# A minibinder for a ricin-type beta-trefoil lectin

The target is a ricin-type beta-trefoil lectin protein from Pseudomonadota.

Target sequence: MEFVAGKKYKIVNRDSKRVLADSGGKLIVYDGPDQPDQYWFVLDFGAQGYRLMNAVHLGAVIADSGGNPIAYQGPDQPDQYWNIYLDGDGYILRCRPSGDALADVNGLRVSPASGGVQSNQHWLFV

Starting binder: QYPRRPRYDREITDEELLRNLKEFGRNVFRKFREALRSGSSGNVRPYASAIRVYLDILFEVLERMQ

This is the structural model for those sequences.
Amino acid sequence: MEFVAGKKYKIVNRDSKRVLADSGGKLIVYDGPDQPDQYWFVLDFGAQGYRLMNAVHLGAVIADSGGNPIAYQGPDQPDQYWNIYLDGDGYILRCRPSGDALADVNGLRVSPASGGVQSNQHWLFV
Amino acid sequence: QYPRRPRYDREITDEELLRNLKEFGRNVFRKFREALRSGSSGNVRPYASAIRVYLDILFEVLERMQ
Repeated sequence: MEFVAGKKYKIVNRDSKRVLADSGGKLIVYDGPDQPDQYWFVLDFGAQGYRLMNAVHLGAVIADSGGNPIAYQGPDQPDQYWNIYLDGDGYILRCRPSGDALADVNGLRVSPASGGVQSNQHWLFV
Repeated sequence: QYPRRPRYDREITDEELLRNLKEFGRNVFRKFREALRSGSSGNVRPYASAIRVYLDILFEVLERMQ
């Protein structure tokens, strides 16, 4: 399913079916009941890429903080910008400065670009 | 059946919310101005979408505070 900038979505790992959630300031993958902190606005900043802002923890955006994916409320930083592109039937989310891809590898992590595209790096916007 | 995930009790305060919203707005409008000034073939339209999200949230917050 294609996403539309300015809309909000659950971001679901294609392999694990777990969703990204900002659980009280902690960015996690979650496989339990639907909750409001599982929804993210897709904000398009053109050539700079996308920011993903939590729909209830306003101002919290997904960031790759030195190889650690977090939900961050604070100043605008380059590690909060993502290239999001379709690969087959799923989206790859690469942090702009690092090139690392968001993945669910028995838990949320970023995977190095040097490893290429892996199945657990595919996400659906629903 | 999964147990319900514990909800963290720490909620963002109204003061923190307004500060973050102001910061979000400043960043979005700054980027919009930069795109206009560059005269690039692009691409101000993506920033208009982000501005709309900012305005929608702002109006919702202002109504809640009344």

Every structure and effect described here comes from computation, not measurement.

## The binder's N-terminal loop and first helix

Q: Step 1 makes I12E in the binder's loop, where the isoleucine has no consistent contact with the target. Does it raise predicted binding?

A: It does, by a lot, and I12E is carried forward. E12 hydrogen-bonds to and rests against target H57, probably anchoring the loop. The binder also shifts, bringing its N20, F24 and V53 against target Q73, R51 and A5, respectively.

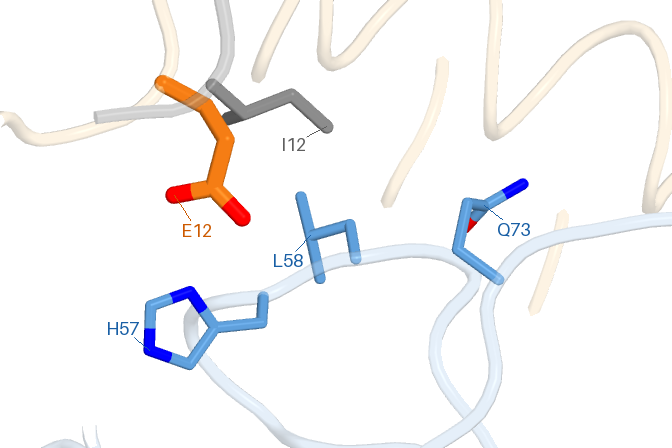
I12E beside target H57, L58 and Q73, with the old side chain gray, the new one orange and target residues blue. Throughout, dashed lines are the polar contacts of just the one model drawn; the discussion ignores those that don't recur across predictions.

Q: Step 2 combines E12H with Y47V. E12 holds target H57, while Y47, in the second helix, lies against target F45 and hydrogen-bonds to its backbone and to Q48. True or false: the variant and the best design so far are predicted to bind about equally?

A: False; modelled binding is far worse. The pose changes, H12 bonds to the backbone of target V56 instead, and V47 only grazes D44 and F45. Either loss could be responsible.

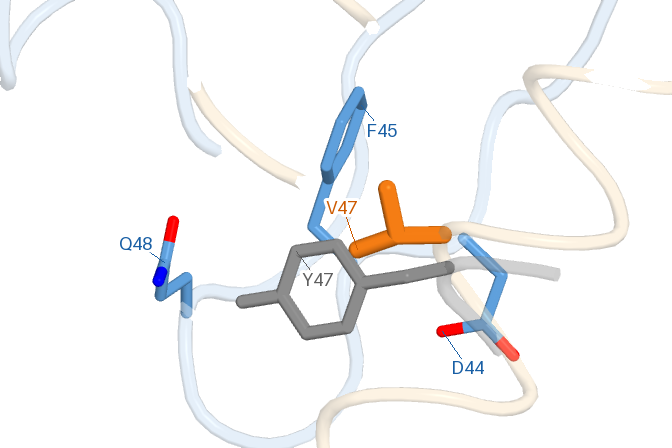
Y47V with target D44, F45 and Q48.

Q: Step 3 makes F24Y in the first helix, where the phenylalanine nestles among target L43, R51, M53 and G59. Is predicted binding preserved?

A: No, it is greatly reduced. The variant cannot be placed reliably, so its contacts are unknown. The added hydroxyl may be too bulky or polar for this partly hydrophobic site.

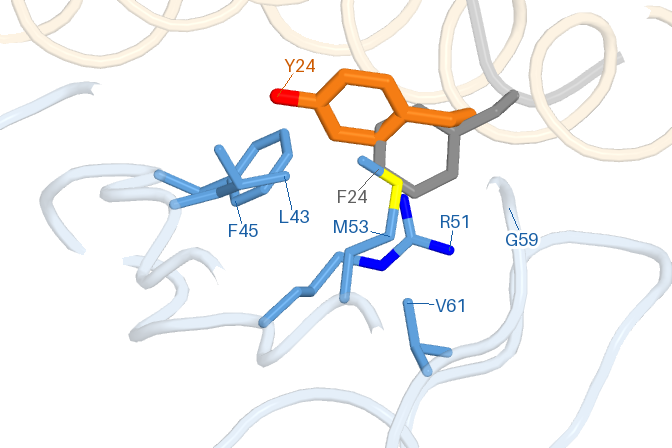
F24Y, laid onto the earlier design's pose, with target L43, F45, R51, M53, G59 and V61.

Q: Step 4 makes N27F, replacing a first-helix asparagine that touches target D76. Which direction does predicted affinity move?

A: It stays about where it was, and N27 remains. The ring reaches target F45 and R51 as well as D76, but the binder shifts and its E12 lets go of target H57. Gains and losses may cancel.

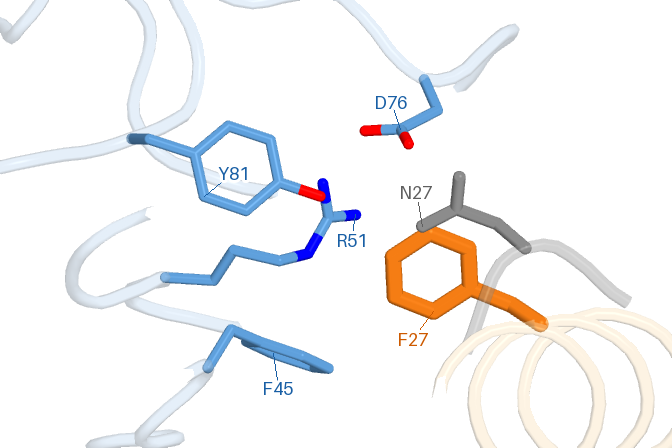
N27F with target F45, R51, D76 and Y81.

Q: Step 5 pairs R4K with E23D. Loop residue R4 has no lasting target contact, and E23, in the first helix, just brushes target G74 and P75. Is the binder predicted to bind better?

A: No, far worse. Neither new residue engages the target steadily, and binder V28 loses touch with target F45. Both mutations conserve charge, and the contacts do little to explain so large a drop.

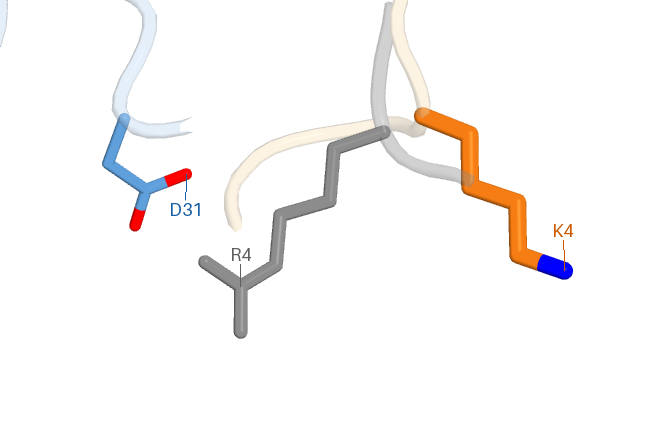
R4K near target D31.

## The two helices and the target's strands

Q: Step 6 combines K31R in the first helix with I57L in the second. K31 hydrogen-bonds to target Q48 and forms a salt bridge with D76; I57 sits against target F41 and L58. Up, down or flat: how does predicted binding respond?

A: Up, and both mutations are kept. R31 retains the salt bridge, lies along target F45 and Q48, and hydrogen-bonds to Y81, while L57 keeps the same partners. The pose shifts, bringing binder Y2 against target Q77 and D79. Arginine's broad charged group plausibly suits this acidic and aromatic patch, but neither mutation is tested alone.

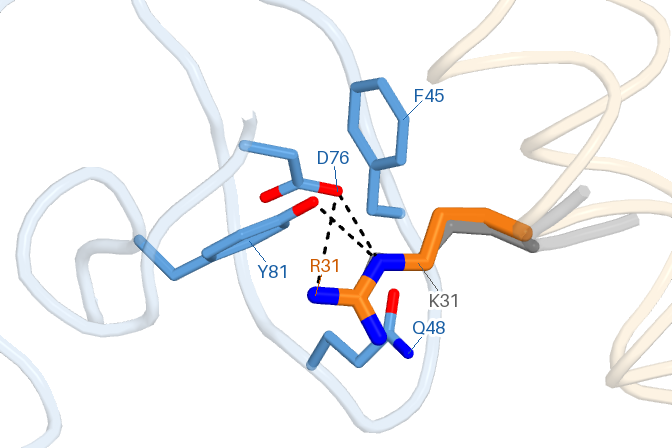
K31R with target F45, Q48, D76 and Y81.

Q: Step 7 makes P46R in the second helix, where the proline rests on target D44. Say whether this raises predicted binding.

A: It doesn't; it lowers it. R46 forms a salt bridge with D44 and touches G46, but the binder moves: its R31 leaves target F45, and its Y2 leaves Q77 and D79. Proline's rigidity may be worth more than an added charge pair.

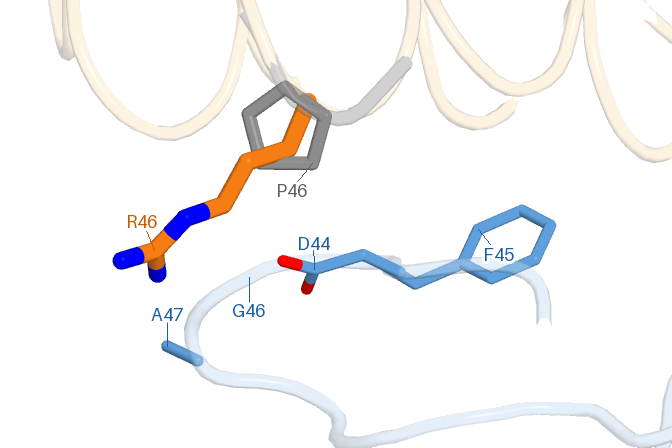
P46R with target D44, F45, G46 and A47.

Q: Step 8 makes R30H, replacing a first-helix arginine that forms a salt bridge with target D76. True or false: predicted binding is about equal to that of the best design so far?

A: True, and R30 stays. H30 makes no persistent target contact, so this bridge seems dispensable, perhaps because binder R31 also pairs with D76.

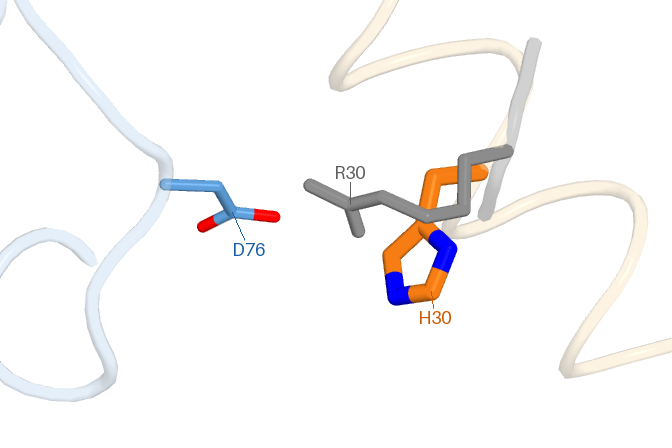
R30H with target D76.

Q: Step 9 makes N20S in the first helix, where the asparagine lies against target Q73. Is modelled binding preserved?

A: No, it is reduced, although S20 hydrogen-bonds to Q73 and the backbone of target L58. The shorter side chain no longer fits closely against Q73, which may cost more than those bonds return.

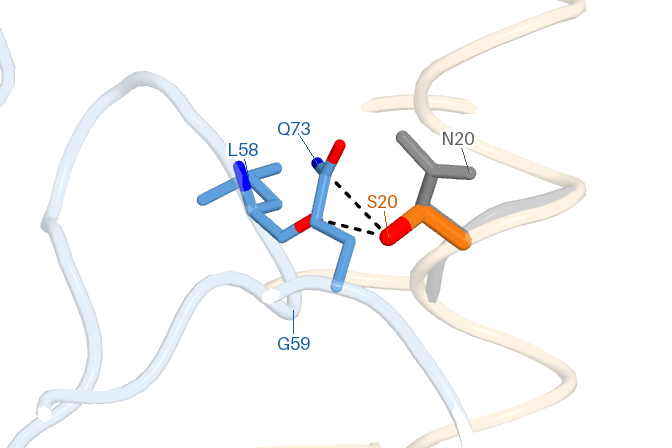
N20S with target L58, G59 and Q73.

Q: Step 10 makes A50V in the second helix, where the alanine touches target F45. Which way does predicted affinity go?

A: Upward, so A50V joins the best design so far. V50 contacts target L43, D44 and F45. Its two extra methyl groups probably fill space along this strand and bury more hydrophobic surface.

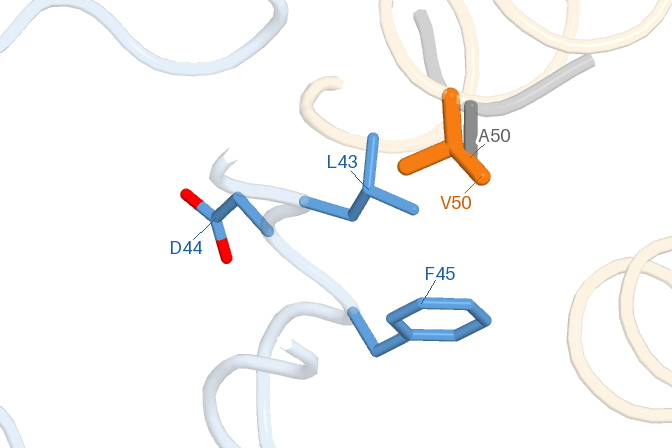
A50V with target L43, D44 and F45.

## The loop and the edges of the interface

Q: Step 11 makes E11I, replacing a loop glutamate that only skims target H57. Is the variant expected to bind better?

A: No, about the same, and E11 is retained. I11 settles against target G24 while binder Y8 loses that contact, so one may simply substitute for the other.

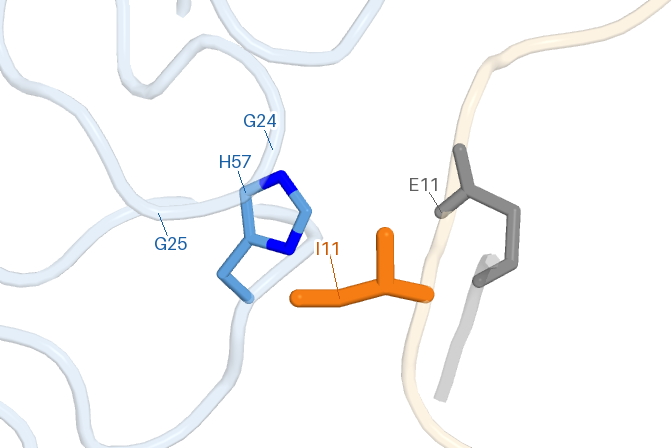
E11I with target G24, G25 and H57.

Q: Step 12 makes Y2I near the binder's N-terminus. The tyrosine touches target A63, S65, I70, Y72, Q77 and D79, and hydrogen-bonds to D79 and Q80. Does predicted binding go up, go down or stay flat?

A: It stays flat, and Y2 remains. I2 finds no stable partner on the target. Despite its many contacts, the tyrosine apparently adds little, perhaps because the chain end is mobile.

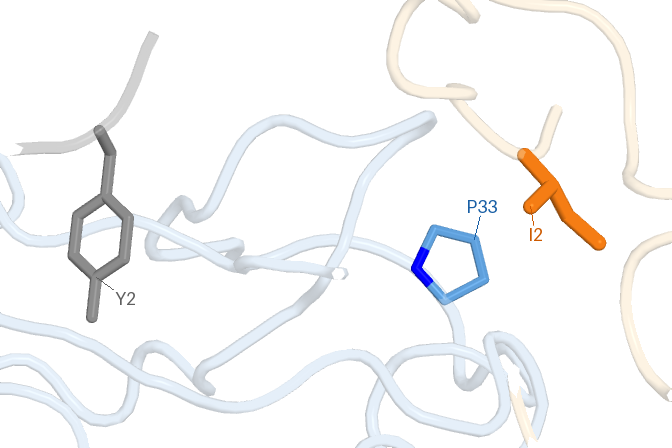
Y2I near target P33, with the old binder laid onto the new pose.

Q: Step 13 makes P46K in the second helix, where the proline now touches target D44 and G46. Does this raise computed binding?

A: It doesn't; it lowers it. K46 forms a salt bridge with D44 but loses G46. As with arginine, an exposed charge pair seems a poor trade for the compact, rigid proline.

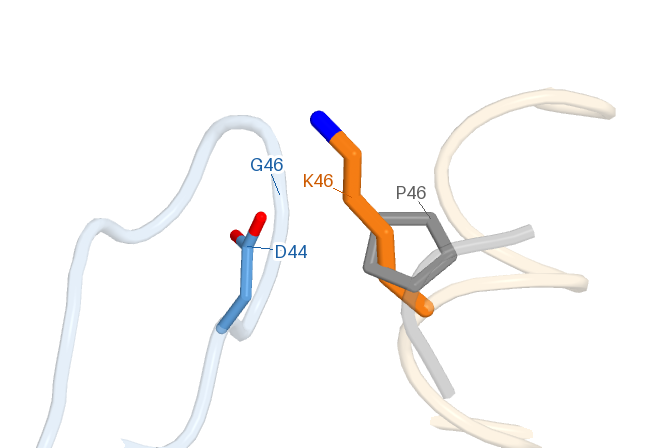
P46K with target D44 and G46.

Q: Step 14 makes L17F in the first helix, where the leucine meets target L58. True or false: the variant is predicted to bind about as well as the best design so far?

A: False; it is predicted to bind worse. F17 still meets L58, but binder E12 loses target H57 and binder Y8 loses target G24. The larger ring may displace the neighboring loop.

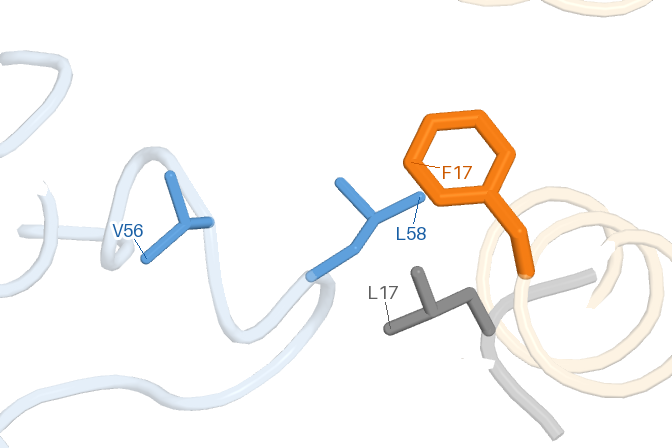
L17F with target V56 and L58.

Q: Step 15 makes Y2K, replacing the tyrosine that spans target A63, S65, I70, Y72, Q77, D79 and Q80. Is predicted binding preserved?

A: Yes, essentially, and the best design so far is unchanged. K2 only brushes target Y30. With both isoleucine and lysine tolerated, this position appears to contribute little.

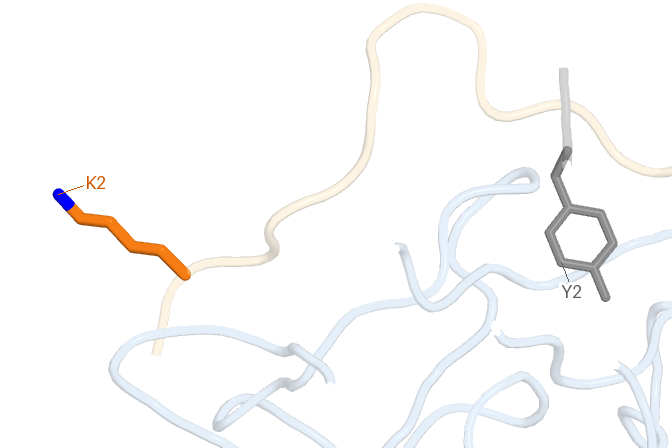
Y2K, with the old binder laid onto the new pose and no target residue close enough to draw.

Q: Step 16 pairs R7E with L17Y. Loop residue R7 has no regular target contact at this point, and L17 leans on target L58. Which direction does predicted affinity move?

A: Sharply downward. E7 stays unengaged and Y17 still touches L58, but binder E12 and E23 lose their hydrogen bonds to target H57 and Q73, respectively. This echoes L17F and suggests that a ring fits poorly here, though the charge reversal may contribute.

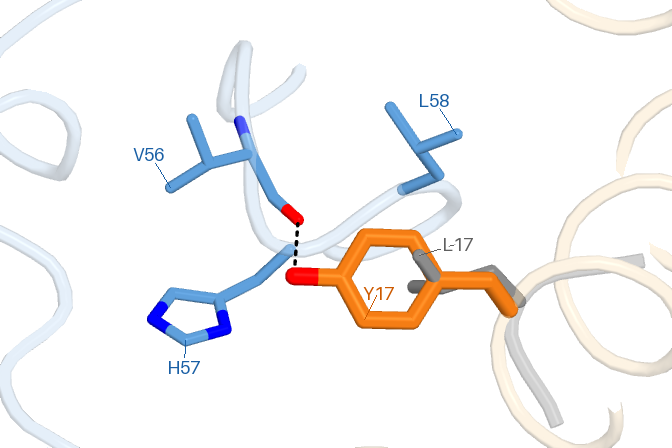
L17Y with target V56, H57 and L58.

Q: Step 17 combines R7L with N20L. R7 lacks a steady partner, while N20 lies against and hydrogen-bonds to target Q73. Is the binder predicted to bind better?

A: No, about the same, so neither mutation is kept. L7 grazes target Q35, and L20 stays against Q73 without the hydrogen bond. Alongside N20S, this hints that filling the space matters more than bonding, although R7L clouds the comparison.

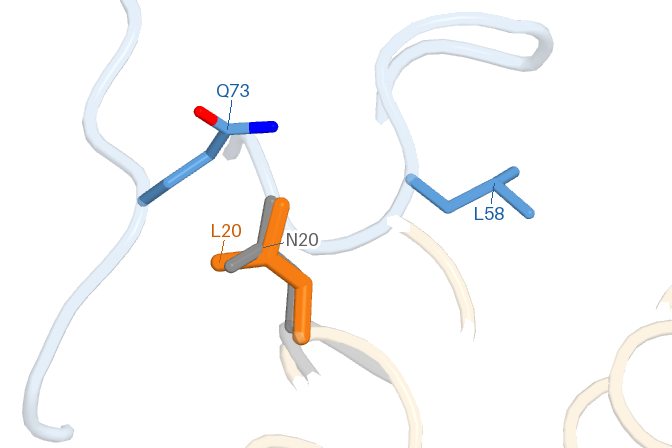
N20L with target L58 and Q73.

## The whole interface

The best design overall carries I12E, K31R, I57L and A50V. It is predicted to bind far better than the starting binder, with a confidently modelled interface.

Final binder: QYPRRPRYDREETDEELLRNLKEFGRNVFRRFREALRSGSSGNVRPYASVIRVYLDLLFEVLERMQ

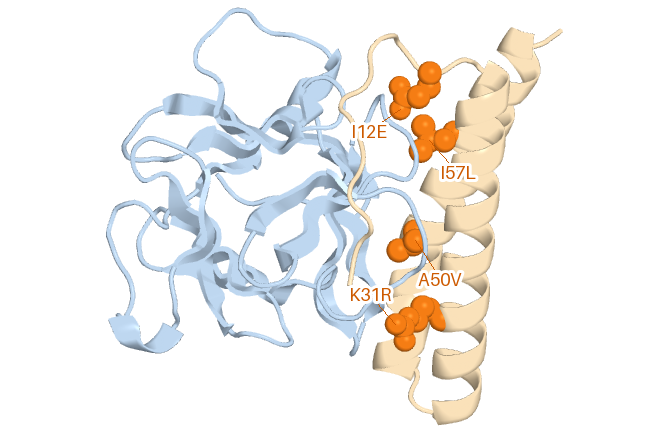
The final complex, with the target pale blue, the binder pale orange and side chains that differ from the start as orange spheres.

The predictions favor a closely fitted hydrophobic center: binder F24 against target L43 and M53, V50 along L43 to F45, and L17 and L57 beside L58. Binder V28, Y47 and V53 extend this surface, though their individual contributions are untested.

Around it, they favor glutamate at binder position 12 for target H57, proline at 46 beside target D44, and a side chain at 20 large enough to rest on target Q73. Arginine at 31 appears to suit target D76 and Y81, with its credit shared with L57. Binder positions 2, 11, 27 and 30 tolerate the replacements tried.

The predictions argue against tyrosine at 24, aromatic rings at 17, serine at 20 and long basic side chains at 46, as well as the pairs E12H with Y47V and R4K with E23D. On this target, they reward a snug fit more consistently than an extra hydrogen bond or salt bridge.